A phenylalanine projects from a helix of the Bacteroidota large ribosomal subunit protein uL29, offering an aromatic ring on a surface rich in glutamate, lysine and arginine. This protein is the target, and the binder is an antibody Fv.

Target sequence: MKNSEIQALSESEIIERIAAEQEKLTKLRFAHAISPIENPNRISETRKLIARLKTFLTAKQLAK

Starting Fv: VH: QVQLVQSGAEVKKPGSSVKVSCKASGGSLSKYTVSWVRQAPGQGLEYLGEVDVKYGTANYNKKFKGRVTITADKSTSTAYMELSSLRSEDTAVYYCAREGDYTSGDGGPMAYWGQGTMVTVSS VL: DVVMTQSPLSLPVTLGQPASISCRSSQSFVSPEGILYINWFQQRPGQSPRRLIYKGSNRASGVPDRFSGSGSGTDFTLKISRVEAEDVGVYYCMQDLVLPYTFGQGTKLEIK

Predicted structure:
């Protein structure tokens, strides 16, 4: 997900996306612990996306 | 409420391919995972695979040995499933299903289902 | 692939009585945080499947409270406290942790 795509999201859309990505990350970590055939880059990419989403959310909240 | 509308029934000959569409209305696919599930007559449900529409990444059930291709078009809110090298045992109803919304409490896979598309493979 | 085994496969029930459907997995789907990666679907005759339960025990929107899900380890249960005529159909469990996602064989619920 590119930064330009995140910037186009509303505050509520960013909150929804953070919730979705956090649940996916929890699932990926647990699935990896049971069966480490998952792509380890997916865990790292999901963590980085969550961090970027939180940064954009804070910026939108401060701009109010 | 999102509604998933699938393309119409198809009759195909063995060895050919079929491409089923799944279009969202009253909502979007662009931020969600869309899964494909089939049901042979009188049988249970079988997962074919899914696409994360936002990332364009797909996961497939290895049972189909690369015969399945799952794609999406963000601009039209439409997902597609293509099954190649059709056999009579591929005769089934094919469903699309979209991931739910996490902040509304309906999170998780396959929250909203299409009406199904009957694919009949006969010589 | 993870095997999901349902029992019974056929469930005749008297209207107004409770029903219970079991689902057993070949491996655990309970996370250290206690999350259950088990879903339940209802398919009424001639209809698409409908999600009833997600994360083991959460009712999907619009699902009556007579439906409940529970489980731990490898054993999961869907309960209907009082069976209604509209509950006729086939019920499937599904695990959504390990790809490919896998369904149980289905349990056909009928009013006797």
């Amino acid at each position: 997900m590119k930064n330009s795509e995140i910037q186009a999201l509303s505050e509520s859309e960013i909150i929804e996306r953070i919730a979705a990505e956090q649940e996916k990350l929890t699932k990926l970590r647990f699935a990896h612990a049971i069966s480490p055939i998952e792509n380890p880059n997916r865990i790292s990419e999901t963590r980085k996306l969550i961090a970027r989403l939180k940064t954009f959310l804070t910026a939108k909240q401060l701009a109010k | 409420q999102v509604q998933l509308v699938q393309s119409g029934a198809e009759v195909k000959k063995p060895g050919s391919s079929v491409k089923v569409s799944c279009k969202a209305s009253g909502g979007s696919l662009s931020k969600y995972t869309v899964s494909w599930v089939r049901q042979a007559p009188g049988q249970g449900l079988e997962y074919l695979g899914e696409v994360d529409v936002k990332y364009g990444t797909a996961n497939y059930n290895k049972k189909f040995k690369g015969r399945v291709t799952i794609t999406a078009d963000k601009s039209t809110s439409t997902a597609y499933m293509e099954l190649s090298s059709l056999r009579s045992e591929d005769t089934a109803v094919y469903y699309c299903a979209r991931e739910g919304d996490y902040t509304s409490g309906d999170g998780g896979p396959m929250a909203y289902w299409g009406q199904g598309t009957m694919v009949t493979v006969s010589s | 692939d993870v095997v999901m085994t349902q029992s019974p496969l056929s469930l005749p029930v008297t209207l107004g009585q409770p029903a219970s459907i079991s689902c057993r997995s070949s491996q655990s789907f309970v996370s250290p945080e206690g999350i259950l990666y088990i879903n339940w679907f209802q398919q009424r005759p001639g209809q698409s499947p409908r999600r009833l339960i997600y994360k083991g025990s959460n009712r999907a929107s619009g699902v009556p409270d007579r439906f409940s899900g529970s489980g731990s380890g490898t054993d999961f249960t869907l309960k209907i406290s009082r069976v209604e005529a509209e509950d006729v159909g086939v019920y499937y469990c599904m695990q959504d942790l390990v790809l490919p996602y896998t369904f149980g064989q289905g349990t056909k619920l009928e009013i006797k």

Residues are numbered sequentially along each chain, rather than by an antibody convention. All structures and outcomes here are computed predictions, not measurements.

In the starting model, VL S31, P32, Y37 and L97 gather around target F30, while VL D96 and K55 form salt bridges with target K27 and E23, respectively. VH Y102 and T103 lie along the target helix between I15 and E23, and VH D52 and E99 pair with target K24. Each round mutates the parent sequence, meaning the best design so far, and is judged against it.

## Round 1: VH E99K

VH E99K, in CDR-H3, ranks lower than the parent sequence. The glutamate forms a salt bridge with target K24, whereas the lysine variant cannot be placed reliably. Setting one positive charge against another is a plausible cause, and E99 stays.

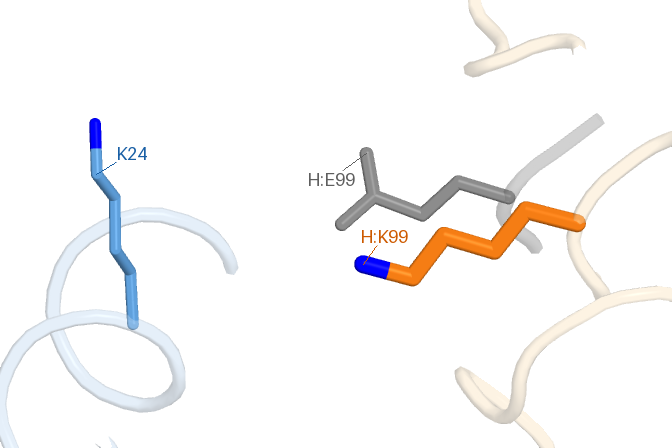
VH E99K beside target K24, with the old side chain in gray, the new one in orange and the target residue in blue. These views use one predicted model apiece and draw its polar contacts as dashes; the text follows the consensus of the predictions, so the two can differ.

## Round 2: VL L97Y

With VL L97Y in CDR-L3, the design ranks lower. Leucine rests against target F30 and A31, a nonpolar patch suited to an aliphatic side chain. The larger, stiffer tyrosine may not fit there, although its complex is too uncertain to show this.

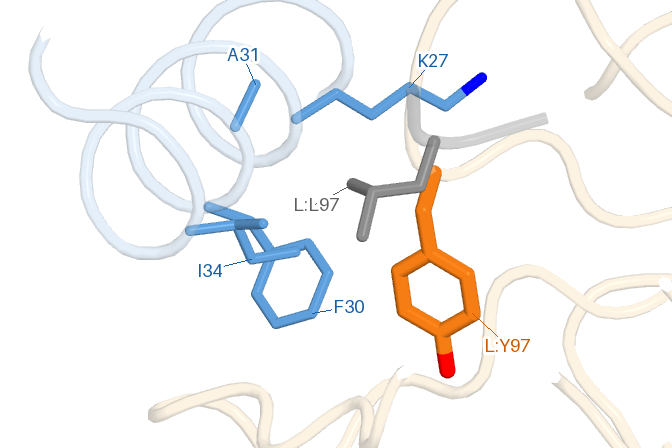
VL L97Y with target K27, F30, A31 and I34.

## Round 3: VL L97N

VL L97N also ranks lower, again without a dependable binding geometry. Asparagine is close to leucine in size but would bring a polar amide to target F30 and A31. Together, the two replacements suggest that both shape and nonpolar character matter, and leucine is retained.

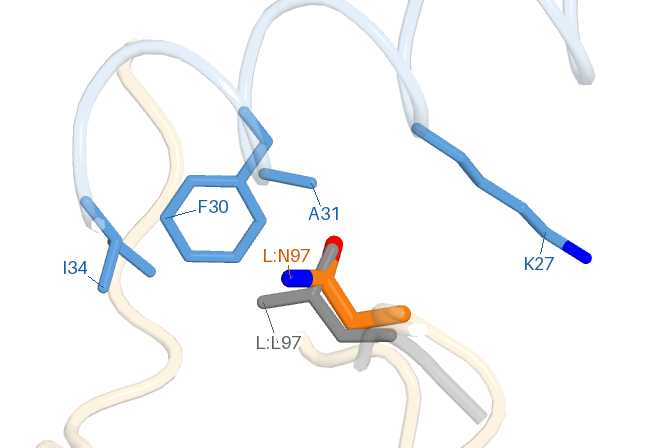
VL L97N near target K27, F30, A31 and I34.

## Round 4: VH Y102F

Removing a CDR-H3 hydroxyl through VH Y102F leaves the ranking about the same. Either ring lies against target A19, A20 and E23, so the hydroxyl seems dispensable. The backbone hydrogen bond to target E16 disappears, as does the bond from VL Y101 to target K27, while VH E50 gains a salt bridge with target R42. These changes may offset one another, and the parent sequence keeps tyrosine.

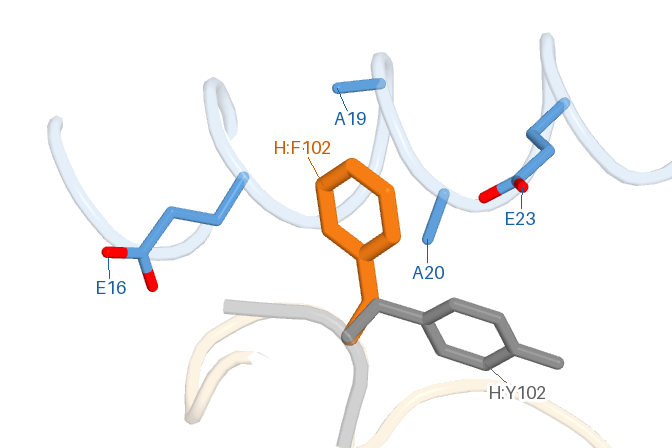
VH Y102F with target E16, A19, A20 and E23, the old binder overlaid on the new pose.

## Round 5: VH K31I

VH K31I, in CDR-H1, ranks higher and is carried forward. Lysine only grazes target R17. Isoleucine settles against target L9, E13 and E16, and makes a backbone hydrogen bond to R17. Glutamates have nonpolar carbons beneath their charged tips, and together with L9 these probably make a good seat for a branched hydrocarbon.

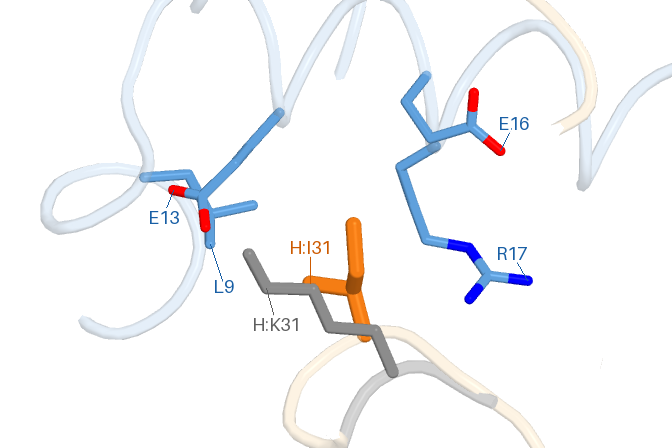
VH K31I among target L9, E13, E16 and R17.

## Round 6: VH N59I

The CDR-H2 mutation VH N59I ranks about level with the new parent sequence and is not adopted. Asparagine and isoleucine both make only glancing contact with target R42, so the change in polarity apparently has little to act on.

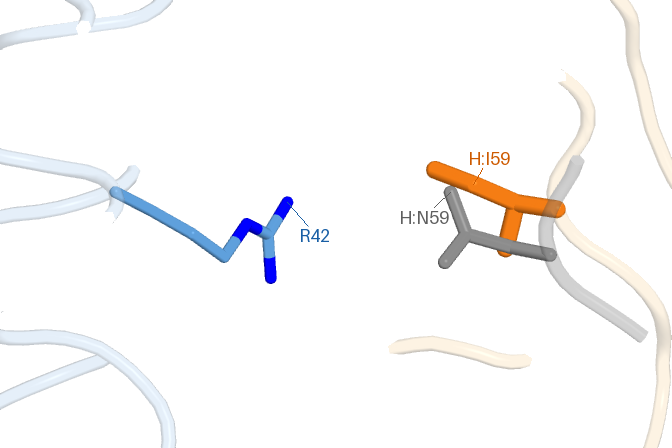
VH N59I beside target R42.

## Round 7: VH Y32W

Enlarging a CDR-H1 ring with VH Y32W gives a design that ranks lower, so tyrosine stays. Tyrosine brushes target E16 and R17, while tryptophan presses more fully against E16. The contacts do not explain the decline, but they show that closer contact need not mean a better design.

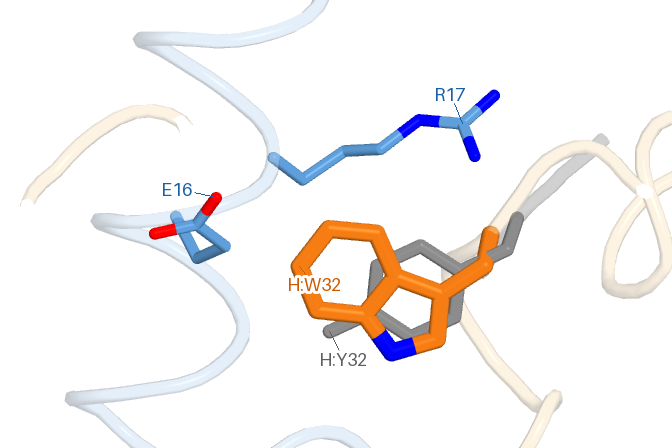
VH Y32W with target E16 and R17.

## Round 8: VL F29M

VL F29M, in CDR-L1, makes no clear difference to the ranking and is set aside. The original ring lies just within reach of target F30, and methionine has no consistent contact with the target. There seems to be little interaction here to lose.

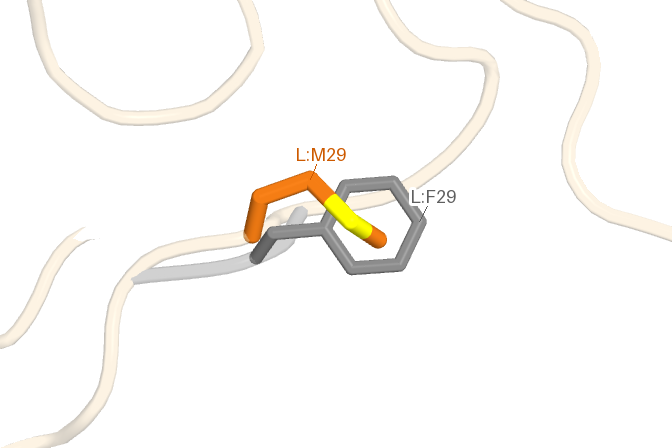
VL F29M, with no target residue near enough to be drawn.

## Round 9: VH Y55F

The design with VH Y55F in CDR-H2 ranks higher and becomes the parent sequence. In the starting model the tyrosine hydrogen-bonds to target E21 and touches L49, but by this round it rests only on target M1. Phenylalanine contacts target M1, E5, R17 and L49. Without a hydroxyl that needs water or a bonding partner, the ring may nestle more easily among these side chains.

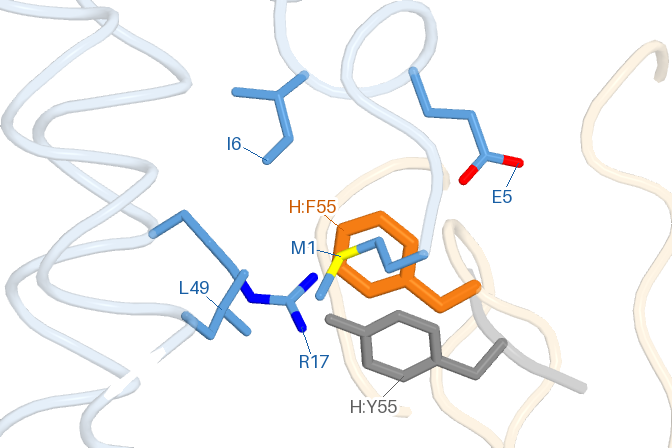
VH Y55F among target M1, E5, I6, R17 and L49.

## Round 10: VH N59L

After VH N59L, the ranking is essentially unchanged. Leucine leans on target R42, which asparagine only skims, but VL L97 loses a contact with target K27. Neither hydrophobic residue tried at VH 59 brings a net gain, and asparagine remains.

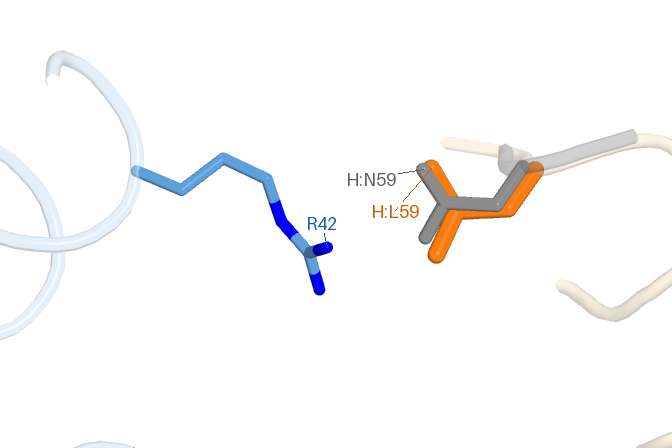
VH N59L next to target R42.

## Round 11: VL V30L

VL V30L ranks alongside the parent sequence, which keeps its valine. Despite the extra carbon, this CDR-L1 residue remains at the fringe of target F30, consistent with a minor role in recognition.

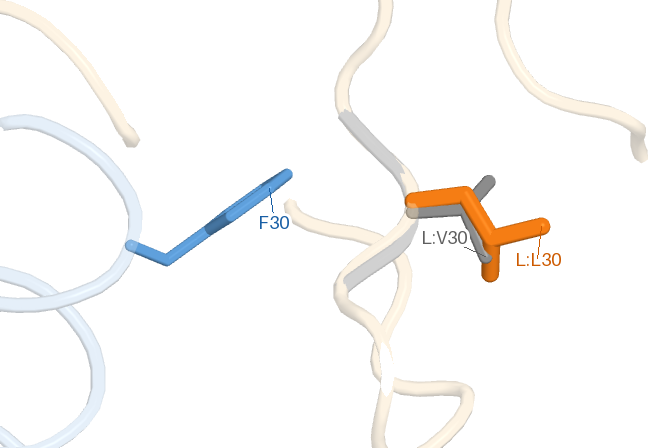
VL V30L near target F30.

## Round 12: VH K54L

VH K54L, in CDR-H2, ranks higher and joins the parent sequence. At this stage the lysine lies against target E5 and L9 and hydrogen-bonds to the E5 backbone. Leucine gives up that bond, keeps both packing contacts and adds target R17.

Nearby, VH S30 gains a hydrogen bond to target E13 and VH F55 reaches target I6, while VH K74 loses its salt bridge with target E5. A snugger fit across these loops appears to outweigh the lost polar interactions.

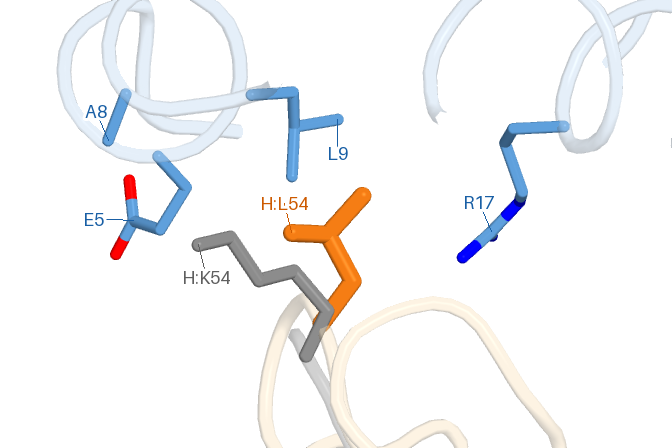
VH K54L with target E5, A8, L9 and R17.

## Round 13: VH F55M

Exchanging a ring for a flexible chain, VH F55M ranks about the same and is not kept. Phenylalanine contacts target E5, I6 and L49, whereas methionine contacts M1 and L49. VH L54 trades target E5 for M1, and VH K74 recovers its salt bridge with E5. The position seems to accept more than one nonpolar shape.

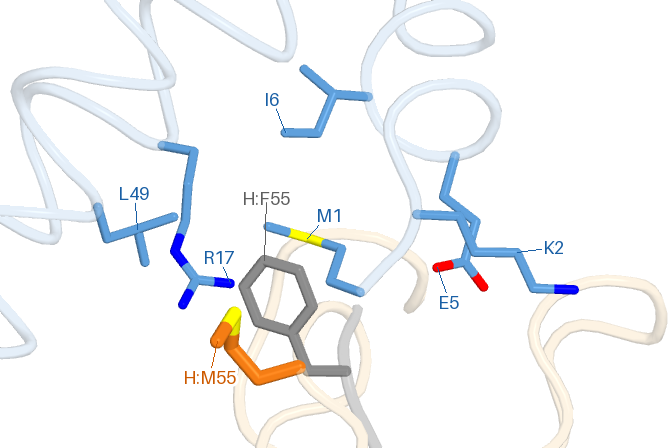
VH F55M among target M1, K2, E5, I6, R17 and L49.

## Round 14: VL P32M

With VL P32M in CDR-L1, the Fv ranks lower, and proline is retained. Both residues lie against target F30, but neighboring VL S31 loses its contact with that ring, while VH Y102 gains packing against target E16. Proline restricts the backbone and may hold the loop in a shape that cups F30.

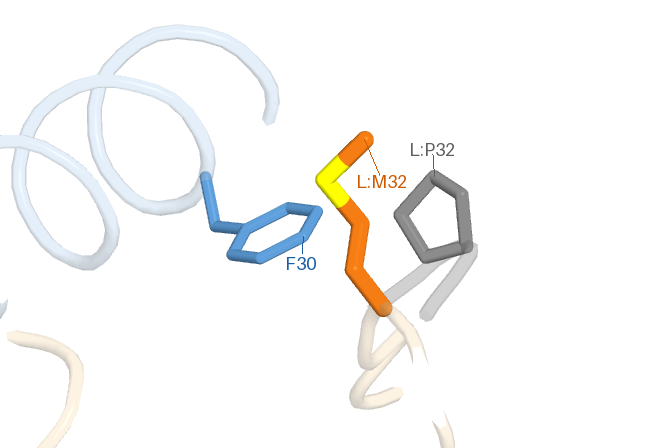
VL P32M at target F30, the old binder overlaid on the new pose.

## Round 15: VH L54Y

VH L54Y ranks lower, leaving leucine in place. Tyrosine still touches target E5 and L9 and adds hydrogen bonds to the backbone of E5 and I6, but it no longer rests on R17. The bond from VH S30 to target E13 and the contact of VH F55 with target I6 also vanish. Like lysine, this longer residue with a polar tip may reach the target backbone at the expense of its neighbors' fit.

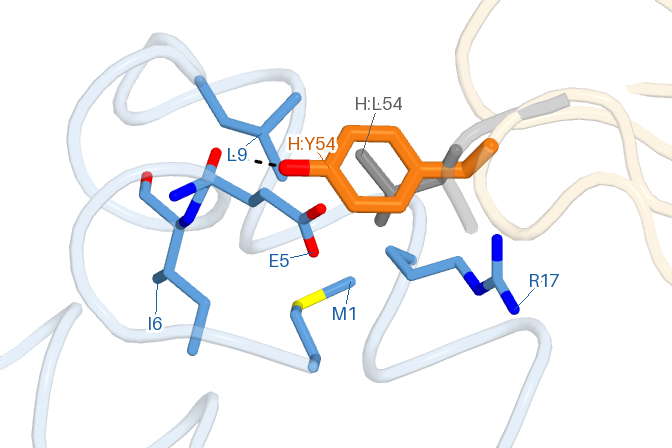
VH L54Y with target M1, E5, I6, L9 and R17.

## Round 16: VH G100P

The CDR-H3 mutation VH G100P ranks far lower and is discarded. Glycine scarcely meets target E16, proline makes no lasting target contact, and the Fv sits differently on the target. Glycine permits backbone angles that proline cannot adopt, so an altered loop shape is a likelier cause than the loss of so slight a contact.

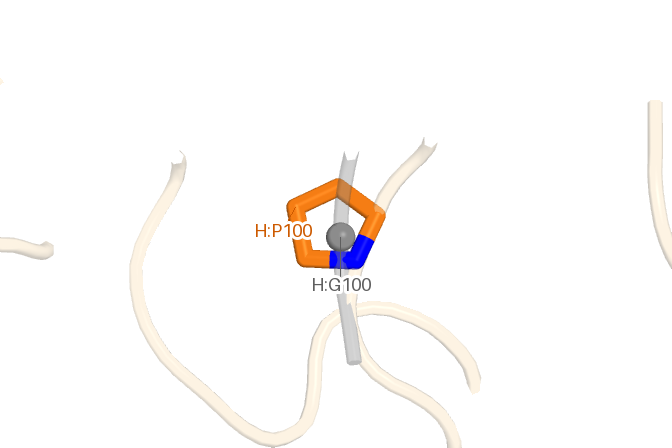
VH G100P, the old binder overlaid on the new pose, with no target residue near enough to be drawn.

## The resulting design

The best design combines VH K31I, Y55F and K54L with an unchanged VL. It ranks far higher than the starting Fv, and its interface is predicted with confidence.

Final Fv: VH: QVQLVQSGAEVKKPGSSVKVSCKASGGSLSIYTVSWVRQAPGQGLEYLGEVDVLFGTANYNKKFKGRVTITADKSTSTAYMELSSLRSEDTAVYYCAREGDYTSGDGGPMAYWGQGTMVTVSS VL: DVVMTQSPLSLPVTLGQPASISCRSSQSFVSPEGILYINWFQQRPGQSPRRLIYKGSNRASGVPDRFSGSGSGTDFTLKISRVEAEDVGVYYCMQDLVLPYTFGQGTKLEIK

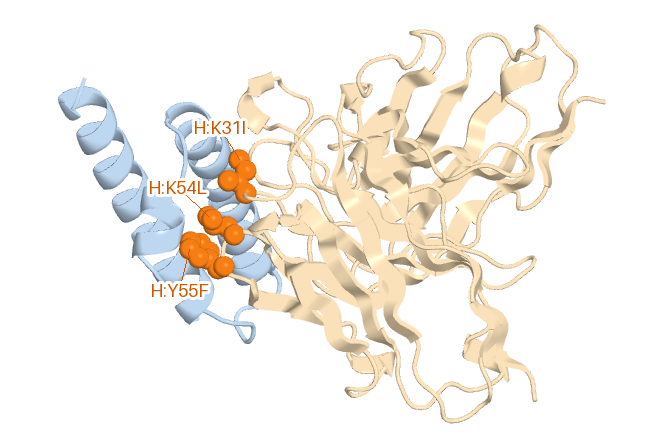
The whole final complex, with the target in pale blue, the binder in pale orange and the side chains that differ from the start as orange spheres.

The predictions favor nonpolar side chains facing target I6, L9 and L49 and the stems of the surrounding charged residues. This means isoleucine at VH 31, leucine at VH 54 and phenylalanine at VH 55, where methionine does about as well. Along the helix, an aromatic ring at VH 102 covers target A19, A20 and E23, while VH T103 touches I15 and hydrogen-bonds to E16. Around target F30, the favored arrangement remains VL S31, P32, Y37 and L97.

Complementary charges complete the modelled interface: VL D96 with target K27, VL K55 with target E23, and VH D52 with target R17. Glutamate is preferred to lysine at VH 99 in the starting design, although its salt bridge with target K24 is absent from the final model.

The predictions argue against tryptophan at VH 32, lysine or tyrosine at VH 54, and tyrosine or asparagine at VL 97. Hydrophobic swaps at the margins, at VH 59 and VL 29 and 30, offer little. Residues that probably shape the loops are best preserved, which means keeping proline at VL 32 and, above all, keeping it out of VH 100.